Student: The target is a bacterial protein with a tyrosine-specific protein phosphatase domain. Its site spans a strand and the neighbouring loops and helices.

The target sequence is: MRQKDAHSHTGQPIQVGPYTIYVAGAMHLDPDILSEFDVLIPLTEQLPPLGIGNFFLVLSAQLPDFGGVPDDWVEFLCGRVIPLLARCHQTGERVLCFCTAGHGRTGTLLASLIAILETEEETPDPIAAVRERHCHHAVETMAQAEGIFSLRGREVPSQYLNLR

The starting minibinder, 83 residues long, is: NRDEILEKLMKFIEENKSPEDILKFFKREVQKMGFDVVGNFEPMMKEFKEMDPEEQKKKAEDAVKRGSPRGLFYLLLAVLILQ

Backbone model:
């Protein structure tokens, strides 16, 4: 189990629909790792220290640490994040999303993108998908799970009723 | 929005604005689109100024072709140096 918390490493590539987004824990980011990316989606309030040659476009996401999703979540994802991912897919630019630990908020963003970009037939459970693709601890609260499944107009499945 | 930002940057060339003013304008225009721009700008400006003219031209051409945030910054620097 502990060996499966790989999100703390060097920016792992995660597939969300047709797009790749990289994820990391902020404590493991340094200027050399950061130099591999062009666009940042920080879920934390502070950026990691920048070095020579670090230059980024930044799209900040406002997610509560243990809360659900904001009221404008769909508008933000569909109006900002997905168009950014689509552009970066076309240009070859790399997008890095990070928070302190990378479990709850990063998992919520990734699962939400999966819920929108992949059909229910392809990916019936976006939380299971992000837990397989990224981290088994992804999505830590019931409020997060509710935010994700509401994107598909569904109630949270019974296996997640033990979330806090 | 890329084309709009490029047009406004070309206007700044005509007005002989300082590199700091142009960077401030670039950050503001990107912020209007809901993004911010962060970076270690002084070393990047120094590195670009020390390139020979052919390398500067290539960077500017690549920037126009790609339209990336880093490429737009190099285009900005190329414009400032040609003044």
């Amino acid at each position: 189990m502990r060996q499966k918390d790989a999100h703390s490493h060097t920016g792992q590539p995660i597939q969300v629909g047709p797009y790749t987004i990289y994820v990391a824990g902020a404590m493991h980011l340094d200027p050399d790792i950061l130099s591999e990316f062009d666009v940042l989606i920080p879920l934390t309030e502070q950026l990691p220290p920048l070095g020579i040659g670090n230059f980024f476009l930044v799209l900040s996401a406002q997610l509560p640490d243990f809360g659900g999703v904001p009221d404008d979540w769909v508008e933000f994802l569909c109006g900002r994040v997905i168009p950014l991912l689509a552009r970066c897919h076309q240009t070859g630019e790399r997008v890095l999303c990070f928070c302190t630990a990378g479990h709850g908020r990063t998992g919520t963003l990734l699962a939400s993108l999966i819920a929108i970009l992949e059909t229910e037939e392809e990916t019936p459970d976006p939380i299971a998908a992000v837990r397989e693709r990224h981290c088994h601890h992804a999505v830590e609260t019931m409020a997060q799970a509710e935010g994700i499944f509401s994107l598909r107009g569904r109630e949270v499945p019974s296996q997640y009723l033990n979330l806090r | 929005n890329r084309d709009e930002i490029l047009e406004k940057l070309m206007k700044f060339i005509e007005e002989n604005k300082s590199p700091e003013d142009i960077l401030k304008f670039f950050k503001r225009e990107v912020q209007k689109m809901g993004f911010d721009v962060v970076g270690n700008f002084e070393p990047m400006m120094k590195e670009f100024k020390e390139m020979d003219p052919e390398e500067q031209k290539k960077k500017a051409e690549d920037a126009v072709k790609r339209g990336s945030p880093r490429g737009l910054f190099y285009l900005l620097l190329a414009v400032l140096i040609l003044q």

Tutor: All structures here are generated by a model, and all binding effects are predicted from them rather than measured.

Student: What happens with tyrosine in place of Phe35, in a binder loop?

Tutor: The starting design has no reliable placement on the target, so its contacts are unknown. This variant comes out about level in the prediction, is equally hard to place, and is not kept.

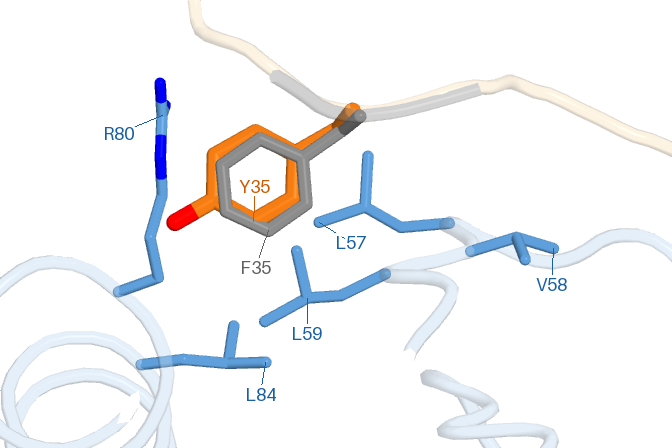
Tyrosine (orange) in place of Phe35 (gray), with target residues in blue, including Leu57, Leu59 and Leu84. Throughout, dashed lines are the polar contacts of just the one model drawn; some don't hold up in repeat predictions, and the text doesn't count them.

Student: And lysine in place of Pro43 in the binder's third helix, with serine in place of Pro69 in its fifth?

Tutor: Neither proline has known contacts. The variant comes out behind the start, with no dependable pose to explain why.

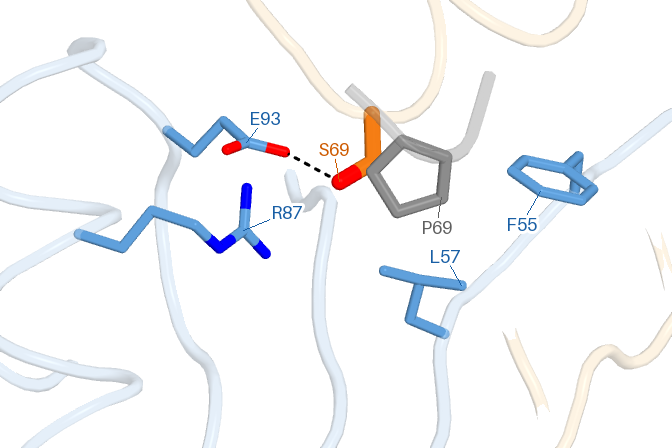
Serine in place of Pro69, with target Phe55, Leu57, Arg87 and Glu93.

Student: What about tryptophan in place of Phe26 in the second helix, and asparagine in place of Arg66 in the fourth?

Tutor: Again the old contacts are unknown. The prediction puts this pair behind the start, and its position remains too uncertain to interpret.

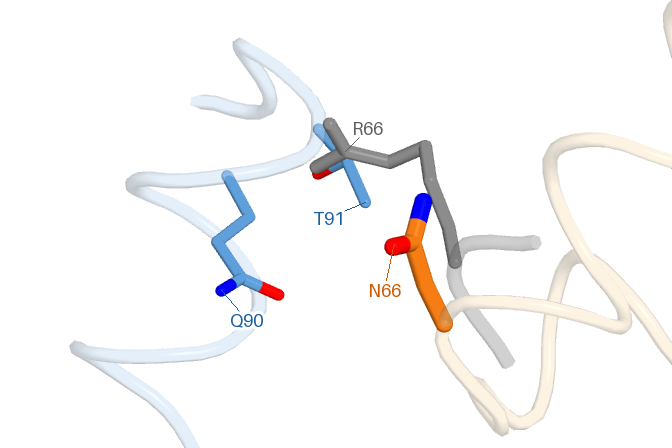
Asparagine in place of Arg66, with target Gln90 and Thr91 and the old binder laid onto the new pose.

Student: How about tyrosine in place of Val38, on the binder's strand, with alanine in place of Pro69?

Tutor: Neither old residue has an assignable partner. This variant comes out ahead and becomes the best design so far. Binder Tyr38 rests against target Leu47 and Leu50, hydrogen-bonds to the backbone of target Pro48, and pairs backbone to backbone with target Phe56. Binder Ala69 meets target Leu57, and its backbone bonds to target Glu93. The ring plausibly covers a hydrophobic patch, while alanine supplies a backbone NH that proline lacks. Either edit could be responsible.

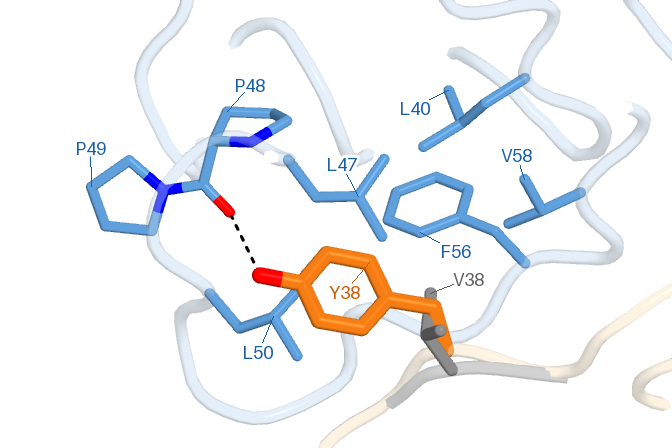
Tyrosine in place of Val38, with target Leu47, Pro48, Leu50 and Phe56.

Student: From there, what of serine in place of Phe35 and valine in place of Ala69?

Tutor: Binder Phe35 lies against target Leu59 and Leu84, and the alanine has the contacts just described. The variant falls far behind and loses its defined pose. Serine may strip away hydrophobic contact, or branched valine may fit poorly.

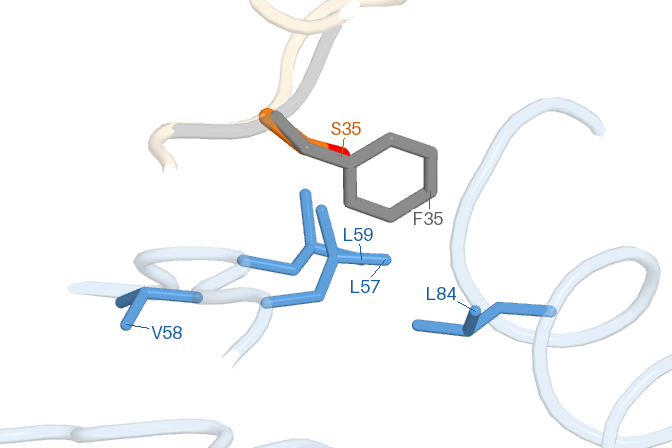
Serine in place of Phe35, with target Leu57, Leu59 and Leu84.

Student: Suppose the binder has arginine in place of loop residue Gly34 and tyrosine in place of strand residue Asp36?

Tutor: Both hydrogen-bond through their backbones, the glycine to target Arg80 and the aspartate to the backbone of target Val58. This comes out far behind, with no trustworthy placement. Larger side chains may distort the approach to the paired strands.

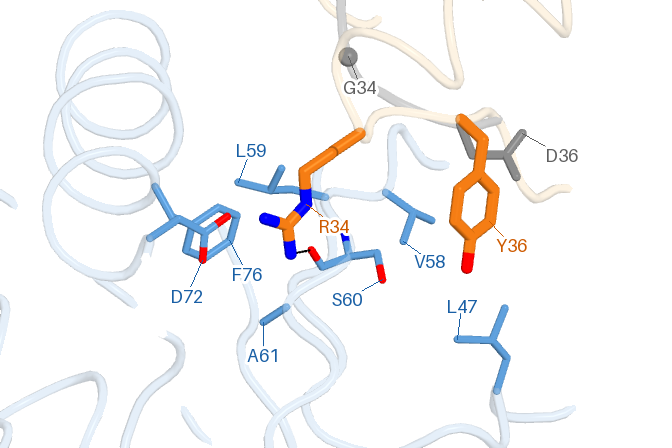
Arginine in place of Gly34 and tyrosine in place of Asp36, with target residues including Val58, Leu59 and Phe76.

Student: And isoleucine in place of Phe35, with histidine in place of Ser68 in another loop?

Tutor: The phenylalanine contacts target Leu59 and Leu84, and the serine target Glu93. The prediction is essentially unchanged, so neither edit stays. Isoleucine touches target Leu57 instead, while histidine meets target Thr91 and Glu93 and bonds to the threonine's backbone. Binder Gly34 loses its bond to target Arg80. Gains and losses may cancel.

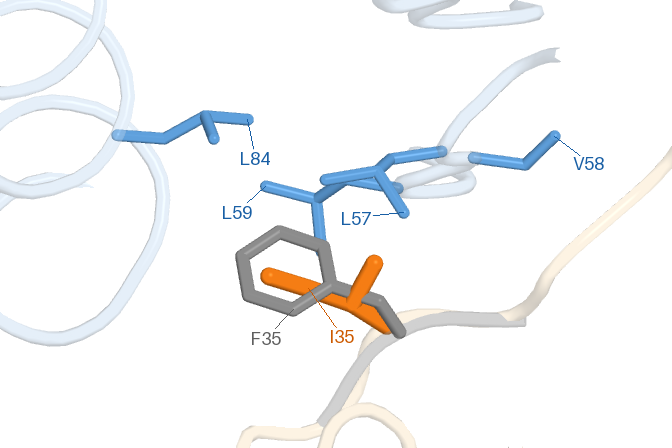
Isoleucine in place of Phe35, with target Leu57, Leu59 and Leu84.

Student: What about tyrosine in place of Arg2 in the first helix, and phenylalanine in place of Val30 in the second?

Tutor: The arginine sits near another positive charge, target Arg87, and the valine only grazes target Leu57. The pair comes out ahead and is carried forward. Tyrosine now lies against that target arginine and hydrogen-bonds to it, while phenylalanine makes fuller contact with the leucine. Less repulsion, better packing or both could account for it.

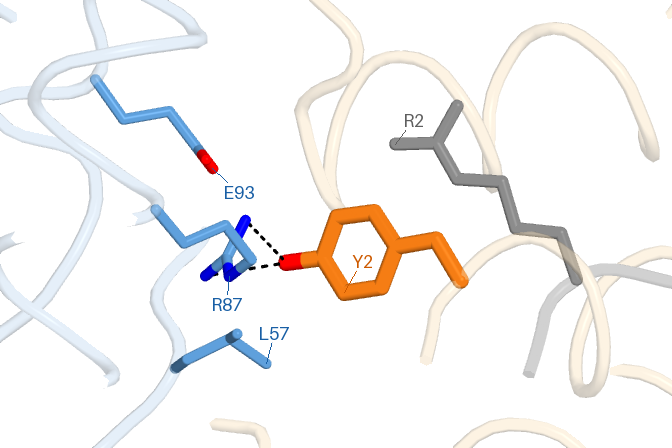
Tyrosine in place of Arg2, with target Leu57, Arg87 and Glu93.

Student: How does serine in place of Glu47, in the third helix, fare with tyrosine in place of Arg66?

Tutor: The glutamate brushes target Ile52, and the arginine forms a salt bridge with target Asp38. The result is roughly a tie, and the best design so far stands. Serine has no lasting contact, tyrosine skims target Thr91, and binder Arg70 loses its bond to the backbone of target Gly53. That salt bridge therefore seems dispensable.

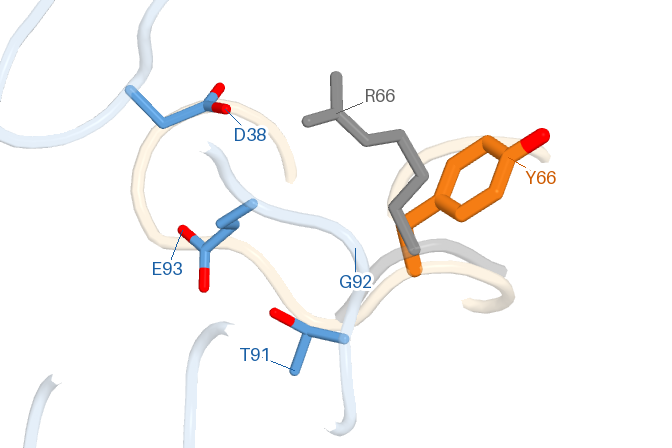
Tyrosine in place of Arg66, with target Asp38, Thr91 and Glu93.

Student: And serine in place of Met44, also in the third helix, with threonine in place of Ser68?

Tutor: The methionine leans on target Phe55, and the old serine on target Glu93. This variant moves ahead in the prediction, and both edits stay. Binder Ser44 hydrogen-bonds to the backbone of target Gly53, while threonine keeps the glutamate contact. Binder Glu47 settles against target Ile52, though binder Arg70 lets go of target Phe55. A smaller residue at 44 may let the helix approach the target loop, but that edit is not isolated.

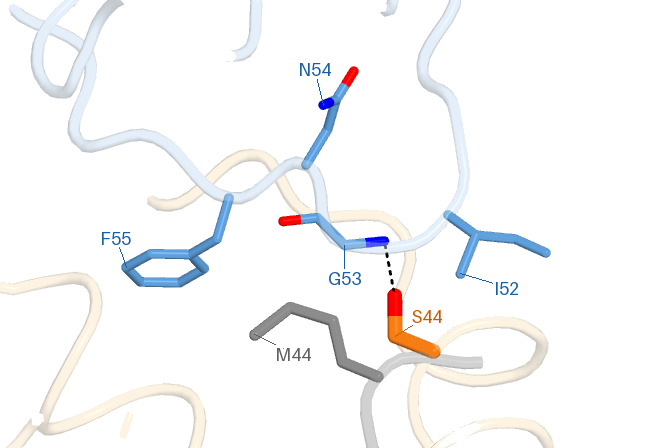
Serine in place of Met44, with target Ile52, Gly53 and Phe55.

Student: What follows from leucine in place of Tyr38 and methionine in place of Phe41, in the third helix?

Tutor: The tyrosine engages target Leu47, Pro48, Leu50 and Phe56, and the phenylalanine meets target Phe55. The variant lands far behind and cannot be placed reliably. Both replacements are hydrophobic, which suggests that ring shape or the tyrosine's hydroxyl matters.

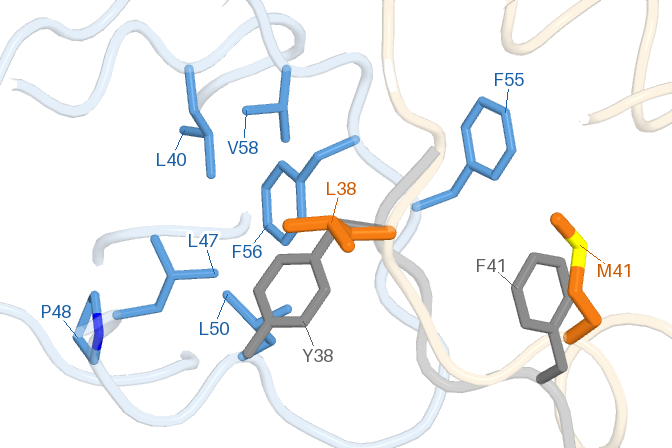
Leucine in place of Tyr38 and methionine in place of Phe41, with target Leu47, Leu50, Phe55 and Phe56.

Student: What about tyrosine in place of Phe35 now, with glutamine in place of Ser44?

Tutor: The phenylalanine covers target Leu57, Leu59 and Leu84, and the serine bonds to target Gly53. This comes out far behind. Both replacements preserve those contacts, and tyrosine even adds a hydrogen bond to target Arg87. However, binder Tyr38 loses its bond to target Pro48, and binder Asn40 loses its packing against target Leu50 and its bond to target Gly51. The extra bulk may shift the binder away from that loop.

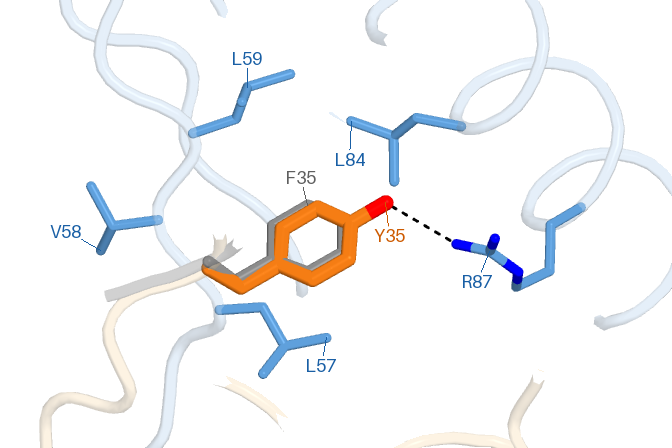
Tyrosine in place of Phe35, with target Leu57, Leu59, Leu84 and Arg87.

Student: And tryptophan in place of Gly34, with glutamine in place of Tyr74 in the fifth helix?

Tutor: The glycine's backbone bonds to target Arg80, while the tyrosine just reaches target Gly53. The prediction leaves this variant far behind, without a settled pose. The loop may need glycine's flexibility, or the tyrosine may support the binder's fold.

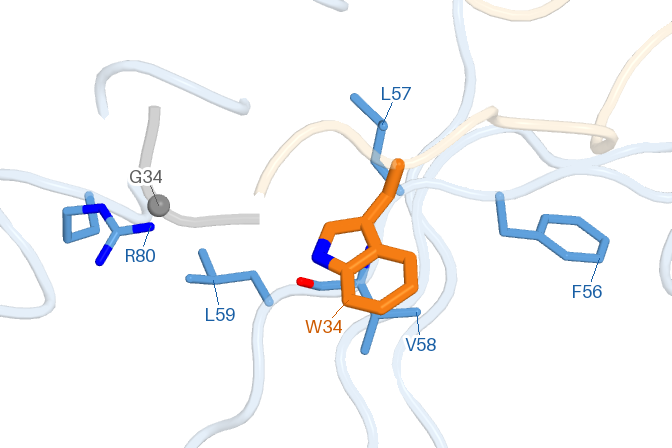
Tryptophan in place of Gly34, laid onto the earlier design's pose, with target Leu57, Leu59 and Arg80.

Student: What if it is asparagine in place of Gly34 and glutamate in place of Tyr74?

Tutor: Starting from the same contacts, this too ends far behind, its placement uncertain. Asparagine is much smaller than tryptophan, so great bulk alone seems an unlikely explanation. Either position could be the sensitive one.

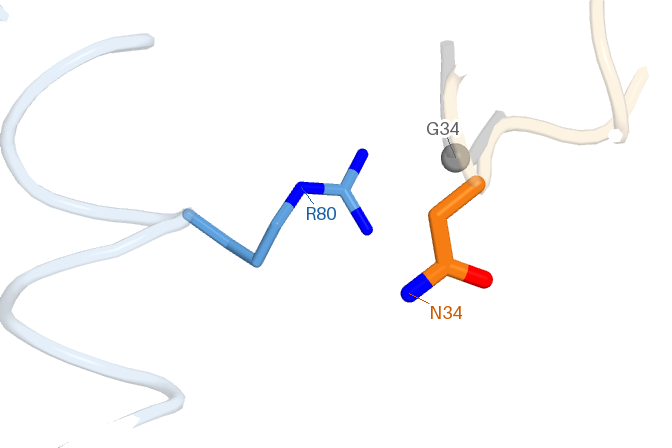
Asparagine in place of Gly34, with target Arg80.

Student: How about lysine in place of Arg66, alone?

Tutor: In the best design so far, that arginine no longer has a stable target partner. Lysine comes out ahead and is kept. It only grazes target Thr91, and binder Gly34 loses its bond to target Arg80, so the contacts do not explain the gain.

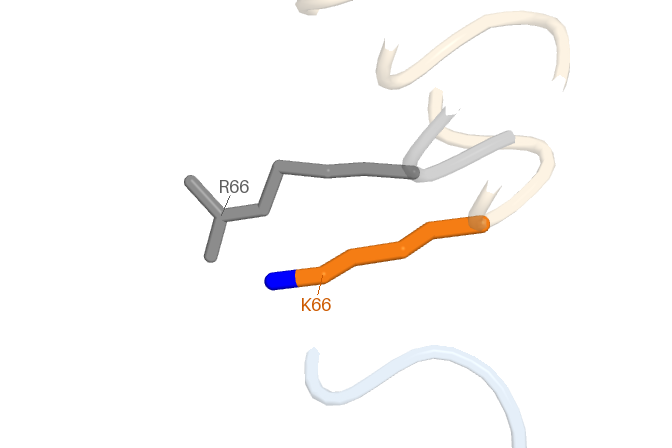
Lysine in place of Arg66, with no target residue near enough to draw.

Student: And methionine in place of Arg70, in the fifth helix?

Tutor: This arginine forms a salt bridge with target Asp38 and hydrogen-bonds to the backbones of target Ser35 and Phe37. The variant drops behind. Methionine rests on target Phe55, which apparently cannot make up for the lost charge pairing and hydrogen bonds.

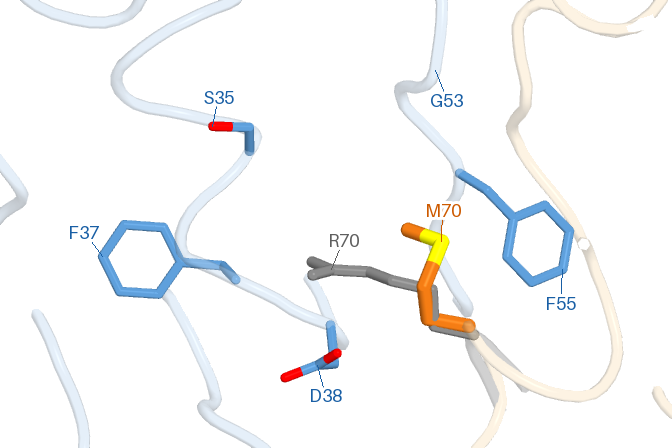
Methionine in place of Arg70, with target Ser35, Phe37, Asp38 and Phe55.

Student: What about alanine in place of Phe12 in the first helix, and glutamine in place of Leu77 in the fifth?

Tutor: Neither old residue consistently touches the target. The variant comes out far behind. Its new side chains find no regular partner either, and binder Arg70 loses its bond to target Ser35. The original hydrophobic residues probably help hold the binder's helices together.

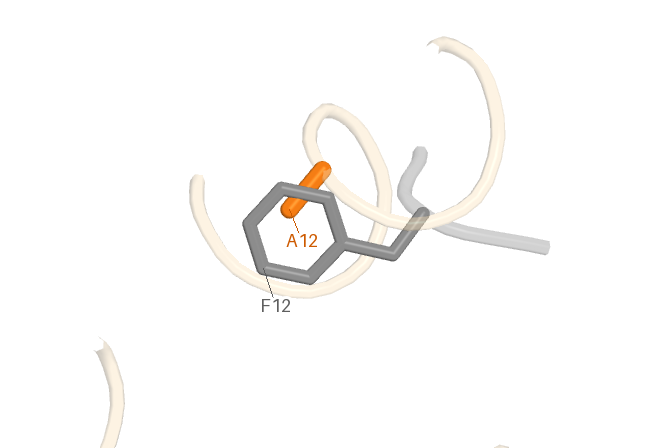
Alanine in place of Phe12, with the old binder laid onto the new pose and no target residue near enough to draw.

Student: Which design is best overall?

Tutor: The one carrying Tyr2, Phe30, Tyr38, Ser44, Lys66, Thr68 and Ala69. It comes out far ahead of the start, with a confidently predicted interface.

Its sequence is: NYDEILEKLMKFIEENKSPEDILKFFKREFQKMGFDVYGNFEPSMKEFKEMDPEEQKKKAEDAVKKGTARGLFYLLLAVLILQ

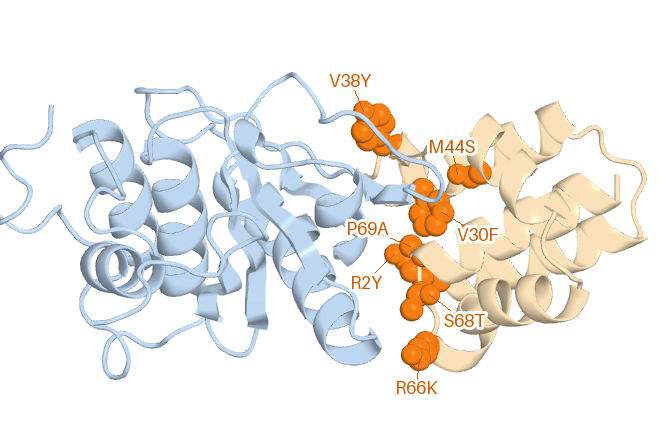
The final complex, with the target pale blue, the binder pale orange and side chains that differ from the start as orange spheres.

Student: So what does this target want from a binder?

Tutor: The predictions favor backbone pairing along the target's strand, with binder Asp36, Tyr38 and Asn40 meeting target Val58, Phe56 and Asn54. Aromatic side chains surround that pairing. Binder Tyr38 covers target Leu47 and Leu50, binder Phe26, Phe41 and Phe73 gather around target Phe55, and binder Phe30 and Phe35 meet target Leu57.

At the edges, they favor binder Arg70 facing target Asp38, an uncharged ring at position 2 beside target Arg87, a small hydrogen-bonding residue at 44, and alanine at 69. They argue against replacing binder Gly34, putting a small polar residue at 35, or removing hydrophobic residues that may support the fold. Most of this rests on paired edits, and only the preferences for binder Lys66 and Arg70 come from single ones.